The starting design was a 119-residue nanobody modelled against an IS200/IS605 family transposase from Chloroflexota, possibly a single domain of that protein. Every structure and binding outcome described here was computed, and none was measured.

Target sequence: MPFWRNYYHIVWATKNREPFITPTIEPRLFAYIVRKSAELGAYVYAIDGWTEHTHAVAAIPPHVAVSHWVKTIKGASSHDLNQQGLPSHFAWQRGYGVLTLGQR

Starting nanobody sequence: QVQLAETGGGLVQPGGARTLSCAASESVSIFNEMGWYRQAPGKPRELVAEIDDEGDLTYGDSLKGRFTISRDNAANTVNLQMNNLAPEDTALYYCNANLNRGFHPDSYWGQGTQVTVSS

This is the structural model for those sequences.
């Protein structure tokens, strides 16, 4: 298990809160985020959302800044979806919310 | 809770110029992105220009060079200078501002200002 003390709840939204995350796209997007997170040494405990935003609960190792994790996840996932034309123009809104969770 | 107010719309002759202003109820410096979109009758809303919190500019296709976005911190506005206007620029122009504050990512829109370029 990853380090408990670096446990975060992260929220970010699609550009202008457009409803880009359809039921068809959601499983691909979430699976991609989980895999990309693992490449950074992070562990995603939960990922869920709505058509216009995503929530993740993740353990992020102390040598990886949360801002870097978010930048990497957003950049890679938008690129992947756009390469497949799903949807016609997918983009994330700049910025994110984060809440540090206690050691558990 | 953020309010955006557009001004500067109206009727303009082909080849003319016009400046749109967007005033915000919060300091324009707090937004992660601010910009202008437009919607012509029967067409989808499209990006015109956007400025982010690092000062990077993005323009809609075919609009660069004619349209210029700027942020005026002293006046607390984001402005769109439109030059060489043509009938195809006729649209309802909207101000947009995006803010991630803590756990609540939000997107705000003004009510729009009409720009009409007479043929």
């Amino acid at each position: 298990m990853p380090f408990w003390r670096n446990y975060y709840h992260i929220v970010w939204a699609t550009k202008n809160r457009e409803p880009f995350i359809t039921p068809t796209i959601e499983p691909r997007l979430f699976a991609y985020i989980v895999r990309k997170s693992a490449e950074l040494g992070a562990y995603v405990y939960a990922i869920d959302g709505w058509t216009e935003h995503t929530h993740a609960v993740a353990a992020i190792p102390p040598h990886v800044a949360v801002s870097h994790w978010v930048k990497t996840i957003k950049g890679a996932s938008s690129h992947d979806l756009n390469q497949q034309g799903l949807p016609s123009h997918f983009a994330w809104q700049r910025g994110y919310g984060v809440l540090t969770l206690g050691q558990r | 809770q953020v309010q955006l107010a557009e001004t500067g719309g109206g009727l303009v002759q082909p080849g003319g110029a016009r400046t749109l202003s967007c005033a915000a109820s919060e300091s324009v410096s707090i937004f992660n992105e601010m910009g202008w979109y437009r919607q012509a009758p029967g067409k989808p809303r499209e990006l015109v220009a956007e400025i982010d919190d690092e000062g990077d500019l993005t323009y809609g296709d075919s609009l660069k060079g004619r349209f210029t976005i700027s942020r005026d911190n002293a006046a607390n506005t984001v402005n769109l200078q439109m030059n060489n206007l043509a009938p195809e620029d006729t649209a309802l122009y909207y101000c947009n501002a995006n803010l991630n504050r803590g756990f609540h990512p939000d997107s705000y829109w003004g009510q729009g200002t009409q720009v009409t370029v007479s043929s």

Residues are numbered sequentially along each chain, not by an antibody scheme. The nanobody sat across two target loops and the adjoining strands. Its acidic CDR2 residues Asp52, Asp53 and Glu54 formed salt bridges with target Arg94, which Asn32 and Glu33 of CDR1 also touched, while Glu33 and Glu50 paired with target Lys15. Framework residues Tyr37 and Trp109 met target Asn16. CDR3 covered target His9, Val11, Ala13, Asn16, Arg17 and the stretch from Gln93 to Tyr96. Each design was made from, and compared with, the best so far, called the incumbent.

## Design 1: P105Y

P105Y ranked worse than the starting design. In CDR3, Pro105 had rested against target Val11 and Ala13, with a backbone hydrogen bond to Arg17. The tyrosine variant could not be placed reliably, perhaps because the loop lost the shape that proline imposes.

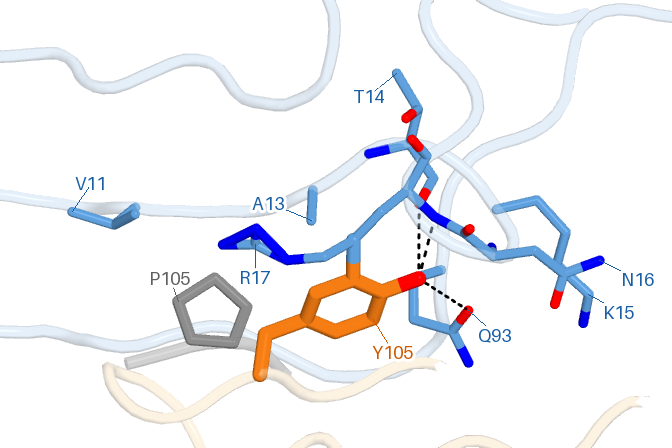
P105Y near target Val11, Ala13 and Arg17, with the old side chain in gray, the new one in orange and target residues in blue. Throughout, dashed lines are the polar contacts of just the one model drawn; the text counts only contacts that most of the models share.

## Design 2: F103L

With F103L the modelled interface improved, and this design became the incumbent. Phe103 of CDR3 had lain against target His9 and Val11. Leucine kept those contacts and also reached target Leu99, suggesting that a smaller, branched side chain fitted this largely nonpolar strand surface better than a flat ring.

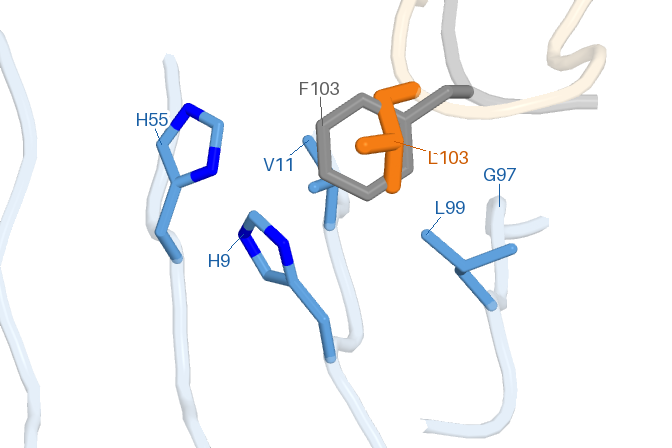
F103L beside target His9, Val11 and Leu99.

## Design 3: N96K

N96K was predicted to bind far worse. Asn96 of CDR3 had only grazed target Asn16, and the variant found no dependable binding position. So light a contact does little to explain the loss, although a long, positive side chain may have been unwelcome near target Lys15.

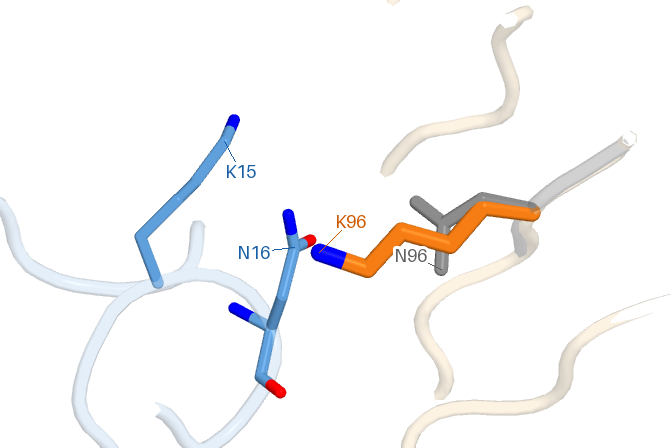
N96K laid onto the earlier design's pose, with target Lys15 and Asn16.

## Design 4: D53W

Computed binding went down sharply with D53W. The replacement exchanged a CDR2 carboxylate, salt-bridged to target Arg94, for a bulky neutral ring, and the complex became uncertain. Lost charge pairing, added bulk or both could have been responsible.

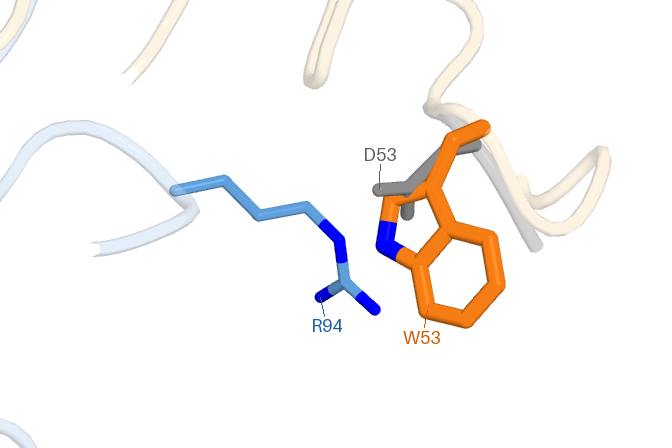
D53W superimposed on the earlier pose, next to target Arg94.

## Design 5: E50Y

E50Y ranked far below the incumbent. Glu50 of CDR2 had formed a salt bridge with target Lys15, which tyrosine cannot reproduce. No credible pose emerged, consistent with a preference for an acidic partner opposite this lysine.

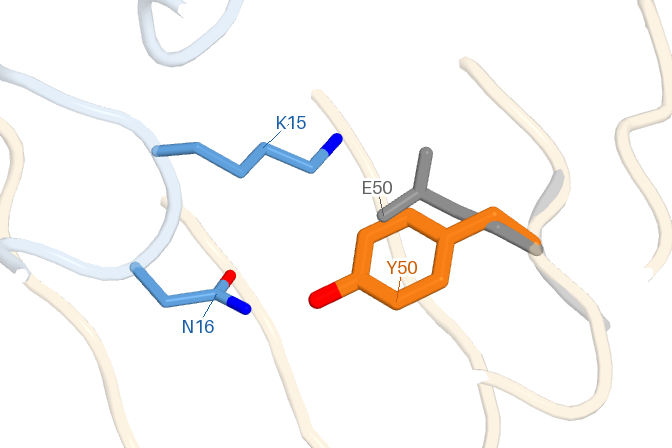
E50Y overlaid on the earlier pose, with target Lys15 and Asn16.

## Design 6: P105G

The modelled interface deteriorated greatly with P105G. Glycine removed the ring that had touched target Val11 and Ala13, and the binder's position was left unresolved. Since both a larger and a smaller residue had now ranked below proline, its particular shape and backbone restraint probably mattered.

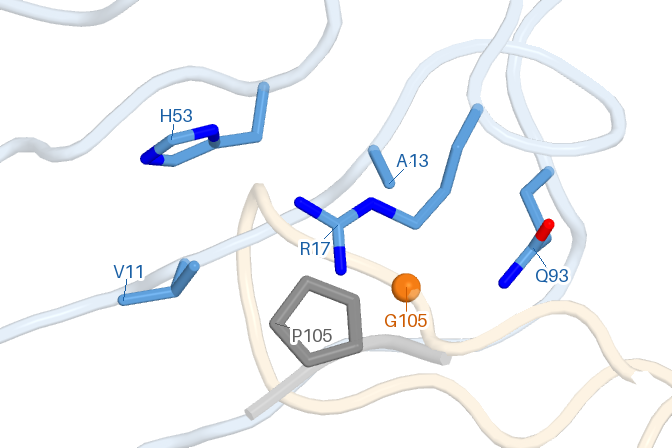
P105G laid onto the earlier pose, near target Val11, Ala13 and Arg17.

## Design 7: L99M+P105Q+S107G

L99M+P105Q+S107G was predicted to bind much worse. Within CDR3, Leu99 had brushed target Gln93, Pro105 had met Val11, Ala13 and Arg17, and Ser107 had leaned on Asn16. The variant had no trustworthy placement. Losing the proline was a plausible cause, but the replacements could not be judged separately.

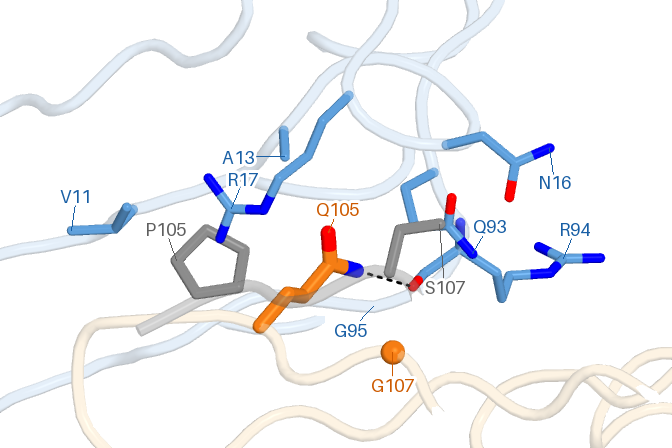
P105Q and S107G with target Val11, Ala13, Asn16 and Arg17.

## Design 8: S107P

S107P sent computed binding steeply down. Ser107 had sat against target Asn16, and no convincing complex was obtained with proline. Proline lacks both the hydroxyl and the backbone NH of serine and restricts the chain, which may have distorted the end of CDR3.

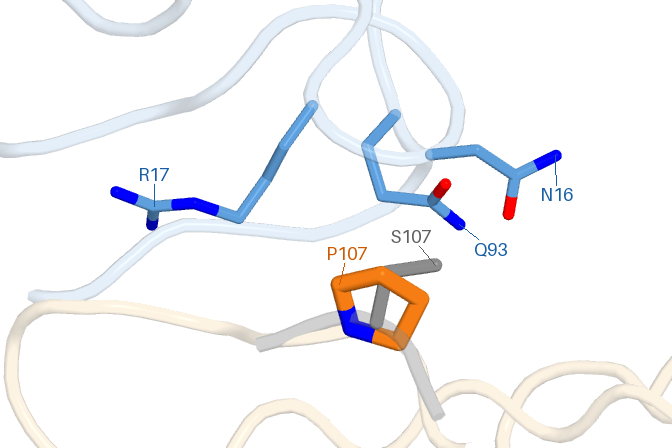
S107P near target Asn16, Arg17 and Gln93.

## Design 9: N98Q

N98Q ranked far worse. Asn98 of CDR3 had hydrogen-bonded to target Asn16 and Gln93, linking the two target loops. Glutamine offers the same amide on a chain one carbon longer, yet the pose became unreliable, suggesting that the reach of this side chain was critical.

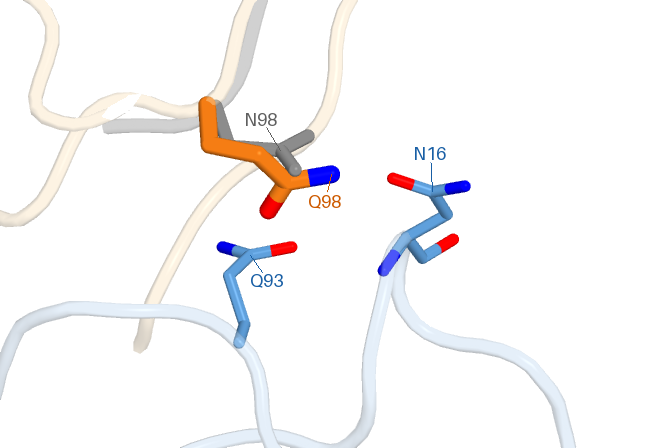
N98Q superimposed on the earlier pose, with target Asn16 and Gln93.

## Design 10: N32Y+D53G+N96G

With N32Y+D53G+N96G, the modelled interface deteriorated severely. Binder Asn32 had touched target Arg94, Asp53 had paired with its charge, and Asn96 had been marginally in contact with Asn16. The variant could not be positioned with confidence. Removal of Asp53 echoed design 4, although any of the replacements may have contributed.

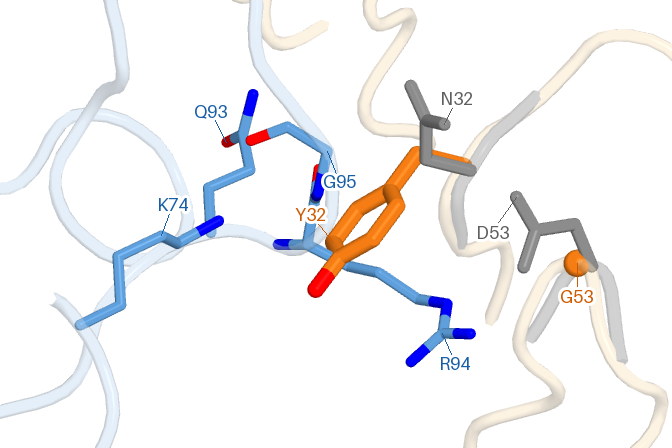
N32Y and D53G overlaid on the earlier pose, near target Gln93, Arg94 and Gly95.

## Design 11: E54D+L99V+N100M

E54D+L99V+N100M was predicted to bind better and became the incumbent, retaining Leu103. In CDR2, Asp54 kept the salt bridge to target Arg94 without the additional packing of glutamate. Val99, like the leucine before it, only skimmed target Gln93.

The largest change in contacts was in CDR3, where Asn100 had hydrogen-bonded to the backbone of target Arg94 and Gly95 and touched Gly95 and Tyr96. Met100 instead lay against Trp12, Tyr96 and Gly97. Elsewhere, Pro105 lost contact with target Val11, and Asp106 lost its salt bridge to target Arg17. A flexible, nonpolar side chain beside aromatic residues may have outweighed these losses, but no design isolated its contribution.

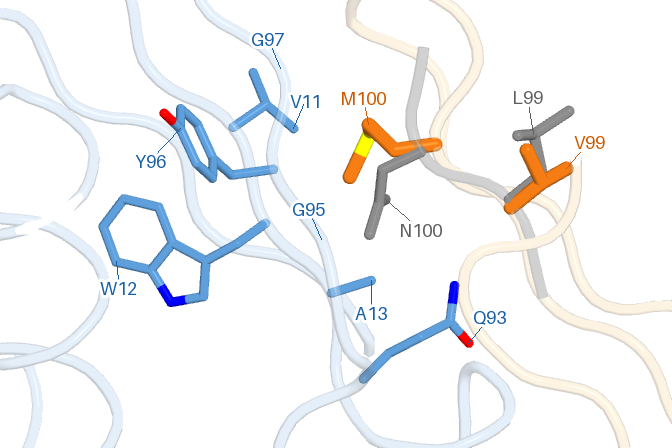
N100M and L99V with target Trp12, Gln93, Tyr96 and Gly97.

## Design 12: M100F

Computed binding went down with M100F. Phenylalanine kept the contacts of methionine and added target Val11, Ala13 and Gly95, while binder Asn32 gained contact with Gly95 and Leu103 with His9. However, Asp53 and Asp54 both lost their salt bridges to target Arg94. The rigid ring may have shifted the binder, gaining local packing at the expense of charge pairing in CDR2.

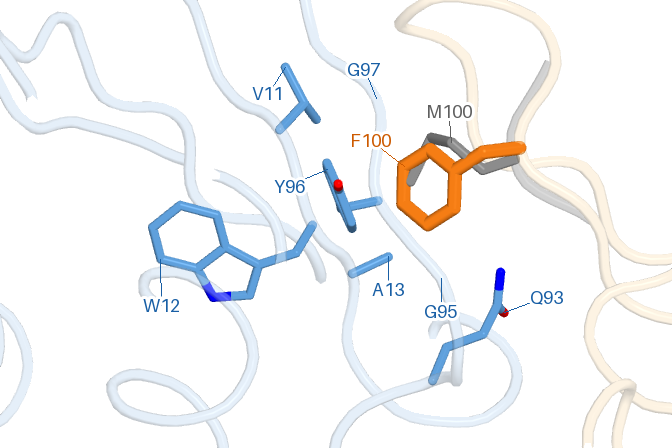
M100F among target Val11, Trp12, Ala13, Tyr96 and Gly97.

## Design 13: P105F

P105F ranked much worse than the incumbent. Pro105 now lay against target Ala13 and Arg17, still with its backbone hydrogen bond to Arg17. As with every other replacement here, no reliable pose was found, so a nonpolar ring alone apparently could not stand in for proline.

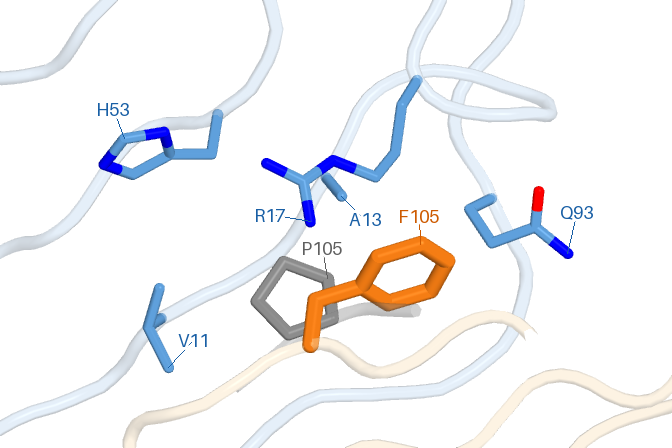
P105F near target Val11, Ala13 and Arg17.

## Design 14: D106F

The modelled interface improved with D106F, which was carried forward as the incumbent. Asp106 of CDR3 had already lost its salt bridge, leaving a backbone hydrogen bond to target Gln93 that phenylalanine preserved. Hydrogen bonds from Glu33 to the backbone of target Arg94 and from Asn98 to target Gln93 disappeared. These contacts did not explain the gain, though shedding an unpaired charge at the interface may have helped.

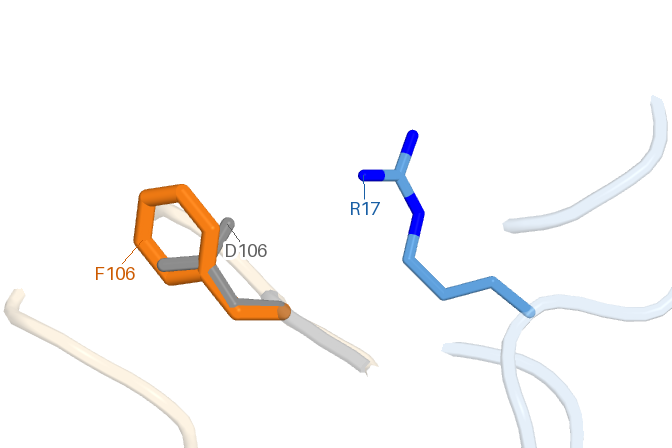
D106F beside target Arg17.

## Design 15: D54E+V99L+M100F

D54E+V99L+M100F was predicted to bind worse. Glu54 held no persistent contact where aspartate had paired with target Arg94, and binder Leu99 remained at the margin of Gln93. Phe100 added target Val11 and Gly95, and Asn32 again reached Gly95. Meanwhile, Asp53 lost its packing against Arg94, and Ser107 its hydrogen bond to the backbone of target Asn16. The resemblance to design 12 pointed to phenylalanine, without excluding the other replacements.

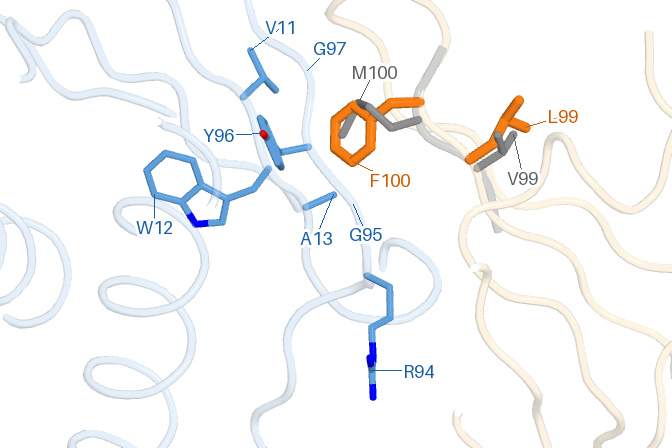
M100F and V99L with target Val11, Trp12, Gly95 and Tyr96.

## Design 16: D52Q+M100L+S107Q

Computed binding went far down with D52Q+M100L+S107Q. Binder Asp52 had been salt-bridged to target Arg94, Met100 had contacted Trp12, Tyr96 and Gly97, and Ser107 had nestled against Asn16 and Arg17. The resulting complex was too uncertain to interpret. Lost charge, branching at position 100 or crowding at 107 could each have played a part.

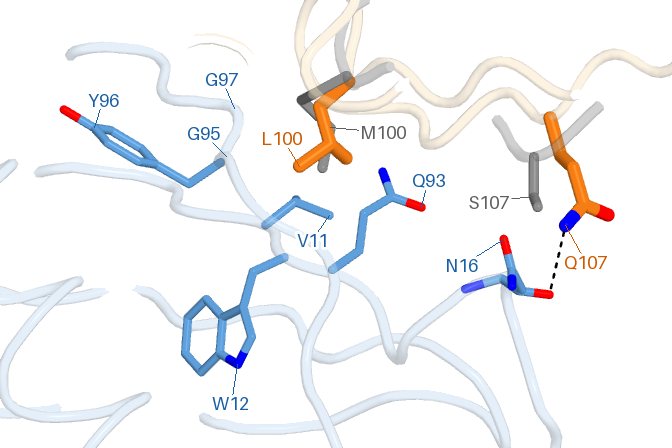
M100L and S107Q with target Trp12, Asn16, Tyr96 and Gly97.

## The final design and the target's preferences

Design 14 was the best overall, carrying E54D+L99V+N100M+F103L+D106F. It ranked far better than the start, and its interface was predicted with moderate confidence.

Final nanobody sequence: QVQLAETGGGLVQPGGARTLSCAASESVSIFNEMGWYRQAPGKPRELVAEIDDDGDLTYGDSLKGRFTISRDNAANTVNLQMNNLAPEDTALYYCNANVMRGLHPFSYWGQGTQVTVSS

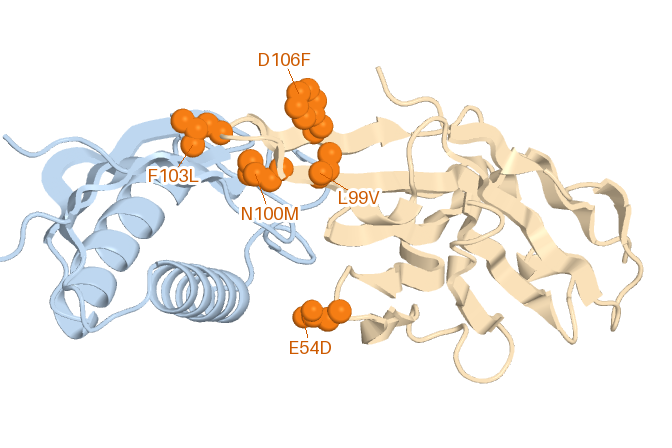
The whole final complex, with the target in pale blue, the binder in pale orange and side chains that differ from the start as orange spheres.

The predictions favored acidic side chains opposite the target's positive charges: Glu33 and Glu50 at Lys15, and Asp52, Asp53 and Asp54 around Arg94. On the neighbouring strands they favored nonpolar, non-aromatic residues. Binder Leu103 finally covered target His9, Val11, Gly97, Val98 and Leu99, while Met100 met Trp12, Tyr96 and Gly97. Around target Asn16 and Arg17, the preferred residues were the short, polar Asn98 and Ser107 and the rigid Pro105, supported by framework Tyr37 and Trp109. Position 106 bonded through its backbone and ranked better as phenylalanine than as an unpaired aspartate.

The predictions argued against removing the CDR2 acids, replacing Pro105, lengthening Asn98, or introducing lysine at binder position 96, phenylalanine at 100 or proline at 107. Extra packing was not favored when it came at the cost of the salt bridges to target Arg94.